The target is N-formylglutamate amidohydrolase from Actinomycetes.

Target sequence: MVFHVLPGDPGSPVILHVPHASRELTERARAGLLVDDAELSDELDNLTDAHTDLIALRAAGGSPVRPWTFANGLSRLVVDPERFPDEREEMRAAGMGAVYTHGYAGRRLRASADDQALIDEHFHPYGKAISDLVTERLAATGRAVIVDVHSYPTLRLPYELHGDGPRPQICLGADDFHTPPALLDEARTAFAGYETAVNTPFAGAYIPLTHHGRDEAVTALMVEIRRDTYMTEPAGPPHEGLGEIADALTALIAAVQPPHRADAKHAAGAPSRCRRPAP

Starting minibinder sequence: MDDIAAELLEGLDPRFDSGSFLRLLAKVNKLSDEELEEVIRRVRKAAEESGGPAAIIFKEVLEALEMERRRR

Here is the predicted structure of the unmutated complex.
């Protein structure tokens, strides 16, 4: 099993998605990599969103209405489940599509990106499982809110195609279709204690392919955390900042659930109005 | 029941391998209340006895376990 689903409250629409926290490789995936153990460790140290699973779990634990958590059990070096599996994926130019051929600084990792076994064994089952969870949340609550939890290196690394701009403490990734302005506003409020920017240096948000561009009840936001806010880089331990990040994420989760009025201005209701068209 | 907490704790890697941590938490829902209390006790002790970076990891694991206990 290449992913973990941690149950949330049955009434929660929120899914914390943690795709890049693991360093685990299968024996088959390790055998296919063209690097020795020291080179592999270097790639994992720089490409792993270390401790983002701890951030998500602490944030979920602090939430009175517990969100669901979907976490990758394997390293992004096995497959990257967030990539488009085809030519739509801009990161293929850096050798970092669904199956990486190159590492963070251009080191060759694999002879070819054409590994249908990795796609069939890991990419597709992952995509199906998170799509099924989104469908479940829609059925249970009428909506799904994906909060995609990532971190990024404090100093720009060579693989970054768009790294010339600002590097805020929190980069909020928004998708034109799936990230409504209200969700983005709630995220700005939750992270008000940090420097934030939208879609710089990383843009967009993860949505499962079966829902992508189709279902307005599926909303998504990416939270890219600059690593110096919570850990020693490249692969060091978390520091005291991790708790503060997790608390801000808890505030975001609370703001988007429950669908009732934790954040409502009126104690006594806005009137329900029946509007009648003239028969 | 007797050694489940020890086996789960052995799955933790104080060298910051969060993949081991996720595997532990995926198993936590199968613990009895008594087993969860024992895991909490052992992780708390590990956090108190560890120095530096390892203590931080054990503290975050402890927080997650205590949240699970409160949810039950």
């Amino acid at each position: 099993m290449v992913f973990h689903v941690l149950p949330g409250d049955p009434g929660s629409p929120v899914i914390l998605h943690v795709p890049h926290a693991s360093r685990e490789l299968t024996e088959r995936a390790r055998a296919g990599l063209l690097v020795d153990d020291a080179e592999l460790s270097d790639e994992l140290d720089n490409l792993t969103d270390a401790h983002t699973d701890l951030i998500a779990l602490r944030a979920a634990g602090g939430s009175p209405v517990r969100p669901w958590t979907f976490a990758n059990g394997l390293s992004r070096l096995v497959v990257d489940p967030e990539r488009f599996p085809d030519e739509r994926e801009e990161m293929r130019a850096a050798g970092m599509g669904a199956v990486y051929t190159h590492g963070y600084a251009g080191r060759r990792l694999r002879a070819s990106a054409d590994d249908q076994a990795l796609i069939d064994e890991h990419f597709h089952p992952y995509g199906k499982a998170i799509s099924d969870l989104v469908t479940e949340r829609l059925a249970a609550t009428g909506r799904a809110v994906i909060v995609d939890v990532h971190s990024y290196p404090t100093l720009r690394l060579p693989y970054e195609l768009h790294g010339d701009g600002p590097r805020p403490q929190i980069c909020l990734g928004a998708d034109d279709f799936h990230t409504p302005p209200a969700l983005l506003d709630e995220a700005r409020t939750a992270f008000a204690g940090y420097e934030t920017a939208v879609n710089t240096p990383f843009a967009g948000a993860y949505i499962p392919l079966t829902h992508h561009g189709r279902d307005e009840a599926v909303t998504a936001l990416m939270v890219e955390i600059r690593r110096d806010t919570y850990m020693t880089e490249p692969a060091g331990p978390p520091h005291e900042g991790l708790g503060e990040i997790a608390d801000a994420l808890t505030a975001l989760i609370a703001a988007v659930q429950p669908p009732h009025r934790a954040d409502a201005k009126h104690a006594a209701g806005a009137p329900s109005r029946c509007r009648r068209p003239a028969p | 029941m007797d050694d489940i907490a020890a086996e789960l704790l052995e799955g933790l890697d104080p060298r910051f391998d969060s993949g081991s941590f996720l595997r532990l938490l995926a198993k936590v829902n199968k613990l009895s209340d008594e087993e969860l209390e024992e895991v909490i006790r052992r992780v708390r002790k590990a956090a108190e006895e560890s120095g530096g970076p390892a203590a931080i990891i054990f503290k975050e694991v402890l927080e997650a376990l205590e949240m699970e206990r409160r949810r039950r």

All structures and binding effects described here are computed predictions, not measurements.

Round 1. The starting design has no reliably modelled position on the target, so none of its contacts can be assigned. What does G11M do in a loop of the binder?

Result: Predicted binding is essentially unchanged, and the starting design remains the incumbent. Methionine adds a hydrophobic side chain where there was none, but the placement stays uncertain.

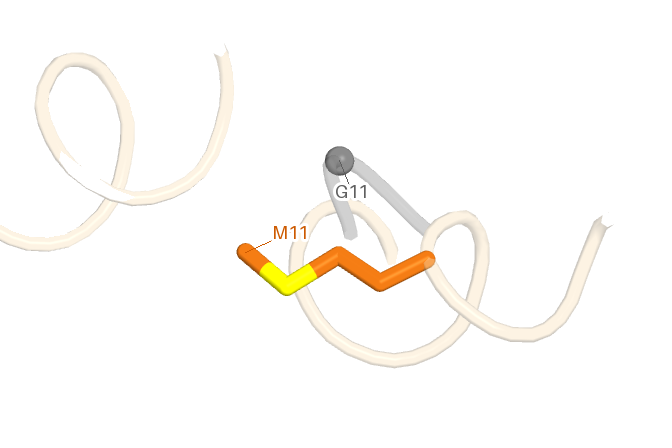
G11M has no target residue near enough to draw; close-ups show the old side chain in gray, the new one in orange and target residues in blue. Here and below, any dashes link polar atoms that lie close in one sampled model; the text counts only contacts that most of the models share.

Round 2. Binder S18, in helix 2, has no known partner. How does the design respond to S18E?

Result: The variant ranks about level with the incumbent and is not kept. A longer, negatively charged side chain leaves the binding position unresolved.

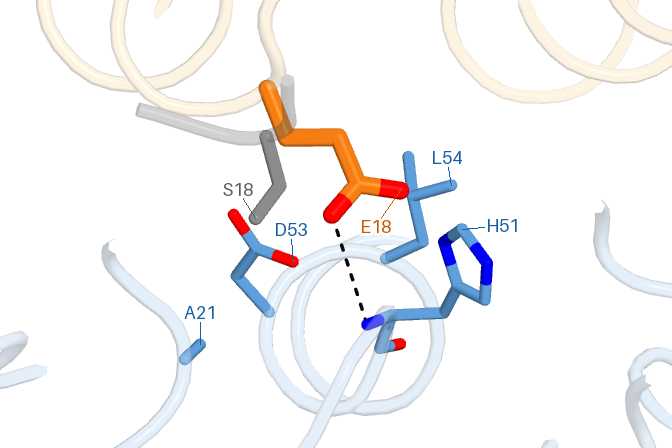
S18E is shown with target A21, H51, D53 and L54.

Round 3. L22F+I57E enlarges a hydrophobic residue in binder helix 2 and puts a charge in place of one in helix 4. Neither old residue has an assignable contact. What follows?

Result: Predicted binding is reduced, and the pair is discarded. With no trustworthy model of either complex, contacts cannot explain the loss or divide it between the substitutions.

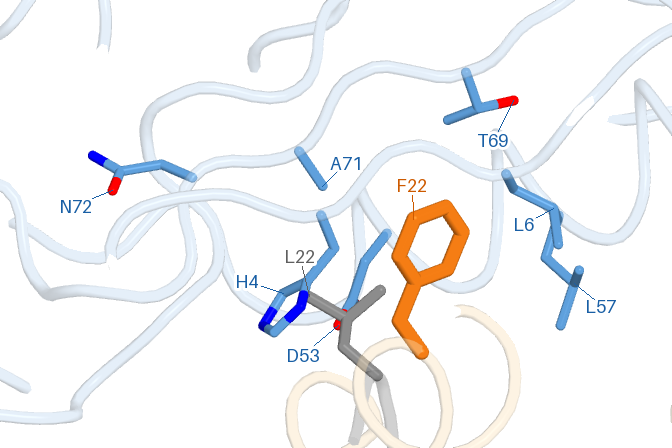
L22F is shown with target H4, L6, D53, L57, T69, A71 and N72.

Round 4. What is the effect of E60S+M67K, which removes an acid and swaps a methionine for a base in binder helix 4, both at positions without established partners?

Result: The design ranks lower, so the incumbent stays. The variant also lacks a dependable placement, and the cause is unclear.

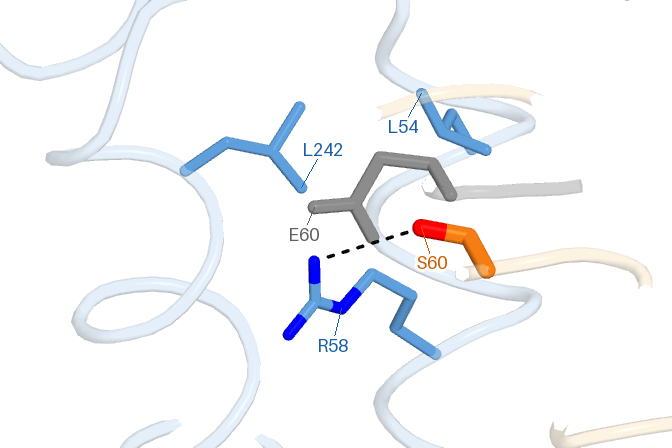
E60S is shown with target L54, R58 and L242.

Round 5. Binder R71 lies near the end of helix 4, its contacts unknown. What happens when R71Q removes its charge?

Result: Predicted affinity hardly moves, and the substitution is dropped. The complex is still undefined, so this says little about what the position needs at an interface.

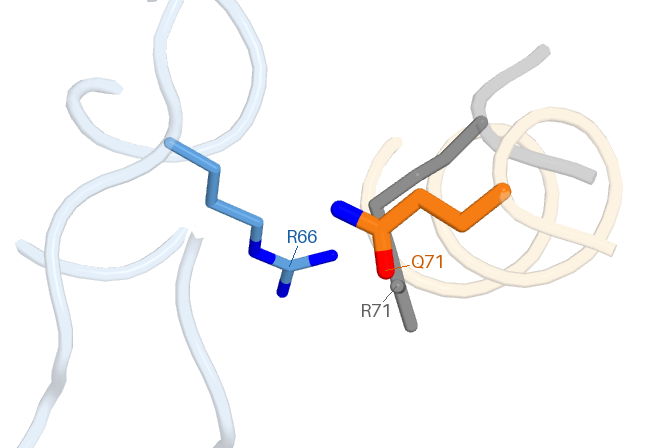
R71Q is shown with target R66.

Round 6. R23K+A64L exchanges one base for another in binder helix 2 and enlarges an alanine in helix 4. Neither has had an identifiable partner. How does the pair fare?

Result: Predicted binding is greatly improved, and this design becomes the incumbent. The binder now takes a well-defined position, with its L64 against L57 and R58 of a target helix and its K23 just grazing target H4. Leucine reaches farther than alanine and can cover both a neighbouring leucine and the hydrocarbon stem of an arginine. That makes A64L the more plausible contributor, although neither substitution is tested alone.

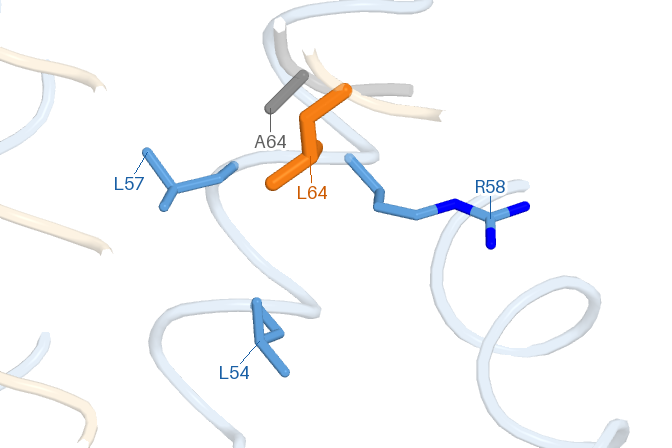
A64L is shown with target L54, L57 and R58.

Round 7. In the incumbent, binder M67 rests against target G61. What does M67S do?

Result: Predicted affinity is lower, and methionine stays. Serine still reaches G61, but binder I56 loses its contact with target P237. Glycine leaves a helix surface exposed, and a long nonpolar side chain probably covers it better than a short polar one.

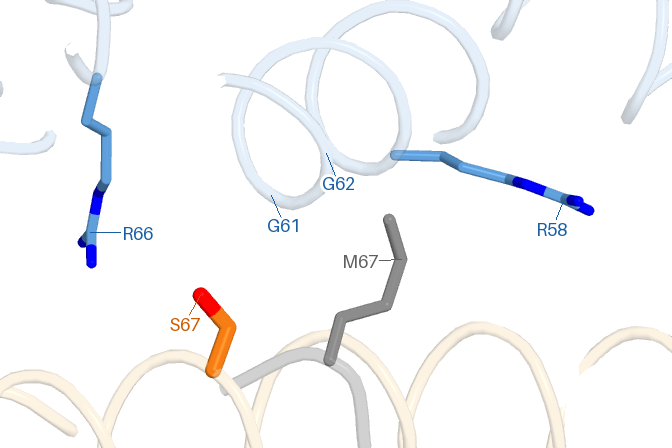
M67S is shown with target R58, G61, G62 and R66.

Round 8. Binder D17, in a loop, sits close to the like charge of target E24. What comes of the neutral counterpart, D17N?

Result: Predicted binding is about the same, so the incumbent holds. The asparagine hydrogen-bonds to target E24 and lies against target R23. The chemistry looks more compatible, but perhaps water already screens the repulsion between these loops, leaving little to gain.

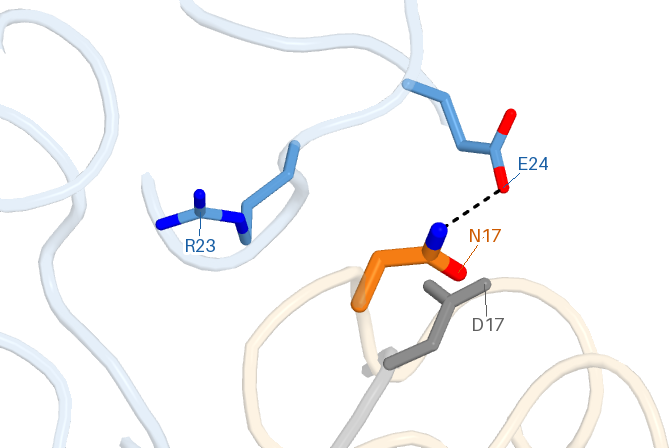
D17N is shown with target R23 and E24.

Round 9. Binder E68 forms a salt bridge with target R66. Binder R71 lies along that same arginine, despite their like charges, and hydrogen-bonds to the backbone of target G61 and S63. How does E68D+R71E compare?

Result: The variant ranks lower and is set aside. D68 has no persistent target contact, and E71 only brushes R66. Binder D17 gains backbone hydrogen bonds to target R23 and E24, while binder L22, L25 and I56 lose nonpolar contacts. Aspartate may be too short for the salt bridge, and glutamate cannot donate arginine's hydrogen bonds. Either could outweigh the apparently better charge match.

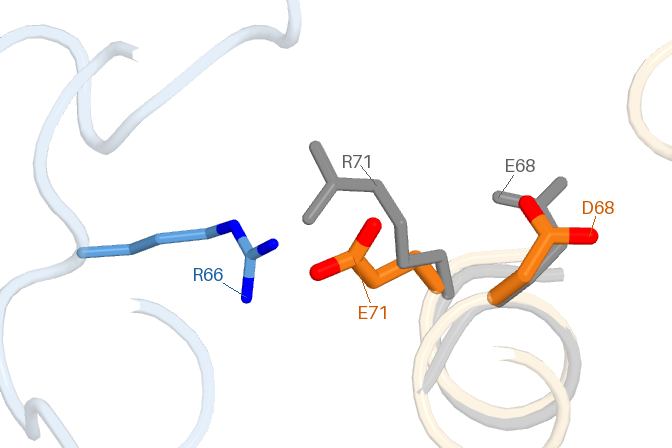
R71E and E68D are shown with target R66, the old binder superimposed on the new model.

Round 10. Binder F16 leans from its loop onto target H51, while binder R71 bonds to the backbone of target G61 and S63. What does F16Q+R71F bring?

Result: Predicted binding is reduced, and neither substitution is carried forward. Q16 finds no lasting partner, and F71 touches target G61 and R66 without the hydrogen bonds. Binder S18 and G19 gain hydrogen bonds at target H51 and D53, but binder I56 leaves target P237. The loss may come from the missing ring at 16, the missing donor at 71, or both.

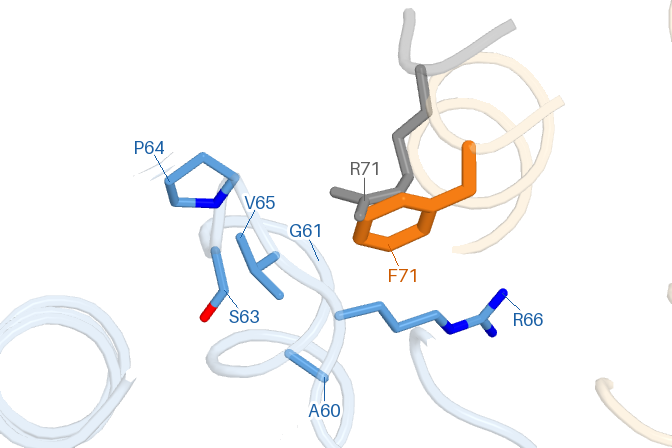
R71F is shown with target A60, G61, S63, P64, V65 and R66.

Round 11. Binder E63 makes only glancing contact with target R58, and binder L64 covers target L57 and R58. What happens with E63Q+L64Q?

Result: The design ranks far lower and is rejected. It no longer has a reliable position on the target. A polar amide is a poor match for the nonpolar patch under L64, which is a likely cause, though removing an acid near R58 could also contribute.

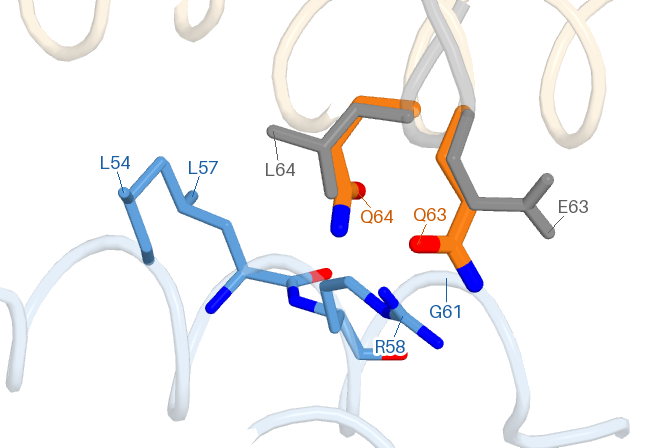
L64Q and E63Q are shown with target L54, L57, R58 and G61, the variant superimposed on the earlier model.

Round 12. Binder N29, in helix 2, just skims target P7. How does N29F change matters?

Result: Predicted affinity is about unchanged, and asparagine is retained. The ring meets target L6, and binder F21 shifts from target L54 to L57. Meanwhile, binder L22 loses target A71, and binder R71 loses its bond to target S63. The gains and losses may simply cancel.

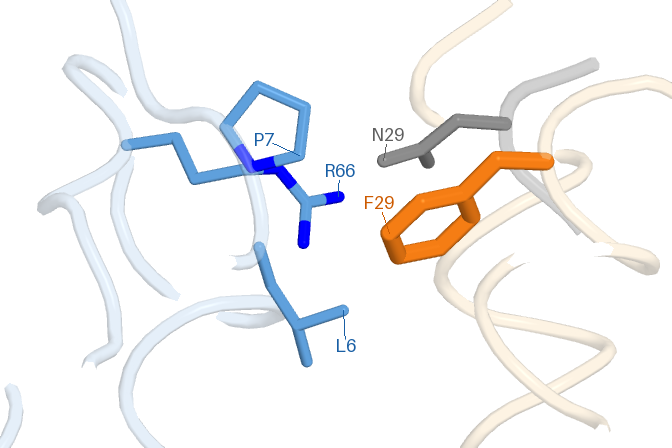
N29F is shown with target L6, P7 and R66.

Round 13. Binder P53, in helix 4, touches P237 in a target loop. What is the effect of P53Y?

Result: Predicted affinity is much higher, making this the new incumbent. Tyrosine keeps the P237 contact and extends to target G236 and H51. Binder F21 also gains contact with target D53, though binder L22 loses target A71. This substitution stands alone, so the gain is its own. The large, flat ring probably helps by spanning two target loops, where proline reaches only one.

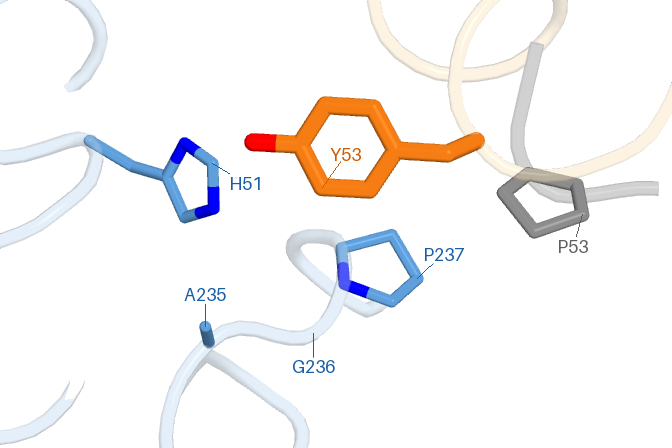
P53Y is shown with target H51, A235, G236 and P237.

Round 14. Binder I56 sits against target P237 and P238, and binder L64 against target L57 and R58. How does I56L+L64Q fare?

Result: Predicted binding is sharply reduced, and the incumbent stands. The variant cannot be placed with confidence. Leucine changes the branching at 56 but keeps it hydrophobic, whereas L64Q changes the chemistry and also appears in the large loss of round 11. Suspicion therefore falls on L64Q, though it is never isolated.

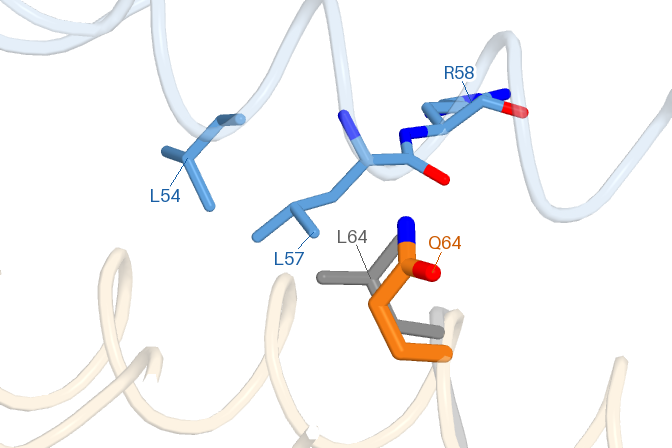
L64Q is shown with target L54, L57 and R58, the variant superimposed on the earlier model.

Round 15. Binder L8, in helix 1, has no stable target contact, while binder F21, in helix 2, lies across target D53, L54 and L57. What does L8V+F21Y do?

Result: The design ranks higher and takes over as the incumbent. V8 likewise has no steady partner, and Y21 touches the same residues as the phenylalanine. Elsewhere, binder L22 regains target A71 and binder L25 meets target L6, while binder R71 loses a backbone hydrogen bond to target P64. Helix 2 may sit better against the target's strands, but the contacts do not reveal which substitution is responsible.

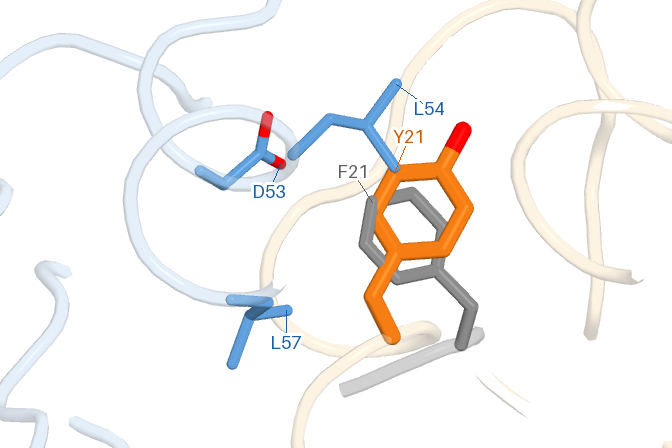
F21Y is shown with target D53, L54 and L57.

Round 16. Binder Y21 covers target D53, L54 and L57, and binder Y53 spans target H51, G236 and P237. What follows from Y21F+Y53H?

Result: Predicted affinity is far lower, so both tyrosines stay. F21 retains only target L54, and H53 only target P237. Binder L22 loses target L6 and gains target D53, and binder K23 forms a salt bridge with target E24, suggesting that helix 2 has shifted. Like proline, the smaller, more polar histidine does not span the two loops. That may explain the loss, although Y21F could share in it.

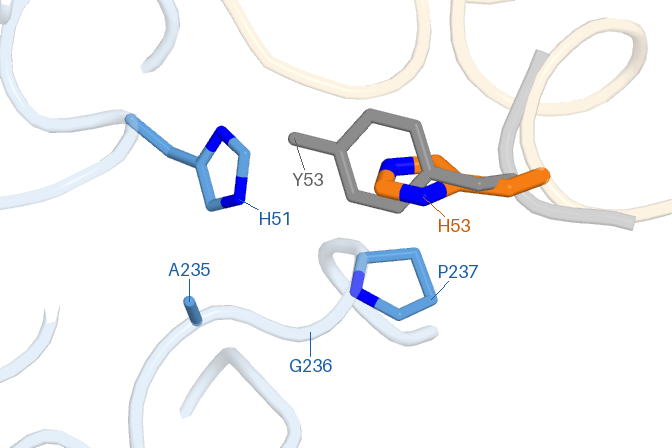
Y53H is shown with target H51, A235, G236 and P237.

Round 17. Binder Y21 again starts against target D53, L54 and L57, with binder R71 beside target R66 and bonded to the backbone of target G61 and S63. How does Y21F+R71K compare?

Result: Predicted binding is essentially unchanged, and the incumbent is kept. F21 holds target D53 and L54 but not L57. Lysine, also a hydrogen-bond donor, preserves the backbone bonds. Unless the two effects offset each other, the hydroxyl at 21 matters little, which points to Y53H as the main cause in round 16.

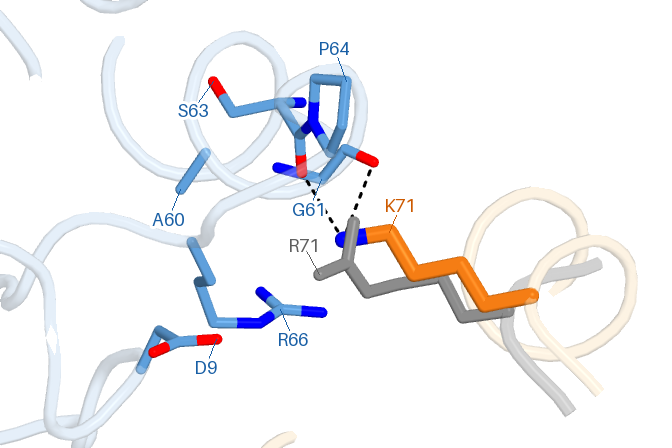
R71K is shown with target D9, A60, G61, S63, P64 and R66.

The best design overall comes from round 15 and carries L8V+F21Y+R23K+P53Y+A64L. It ranks far higher than the start and has a confidently modelled interface.

Final sequence: MDDIAAEVLEGLDPRFDSGSYLKLLAKVNKLSDEELEEVIRRVRKAAEESGGYAAIIFKEVLELLEMERRRR

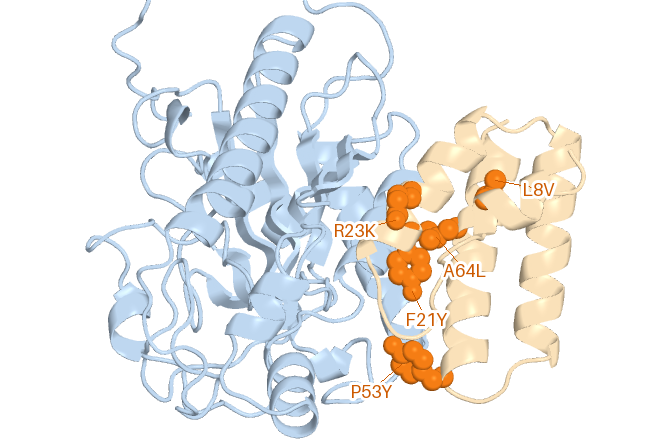
The final complex shows the target in pale blue, the binder in pale orange and the side chains that differ from the start as orange spheres.

The predictions favor a binder that covers the target helix bearing L54, L57, R58 and G61 with largely nonpolar side chains: leucine at 64, methionine at 67 and an aromatic ring at 21. The clearest single preference is tyrosine at binder 53, linking target H51 to G236 and P237, with binder I56 and I57 continuing along the target's prolines. Binder L22 and L25 extend the hydrophobic surface to the strand around target L6, and binder F16 meets target R23 and H51, though these contacts are not tested individually.

Around that core, the favored design pairs binder E60 with target R58 and binder E68 with target R66, and places a long donor, arginine or lysine, at 71 for the backbone of target G61 and S63. The predictions argue against serine at 67 and proline at 53. From paired substitutions, they also argue against glutamine at 64 or 16, histidine at 53, aspartate at 68, and glutamate or phenylalanine at 71. Neutralizing binder D17 or adding a ring at 29 makes new contacts but brings no predicted gain.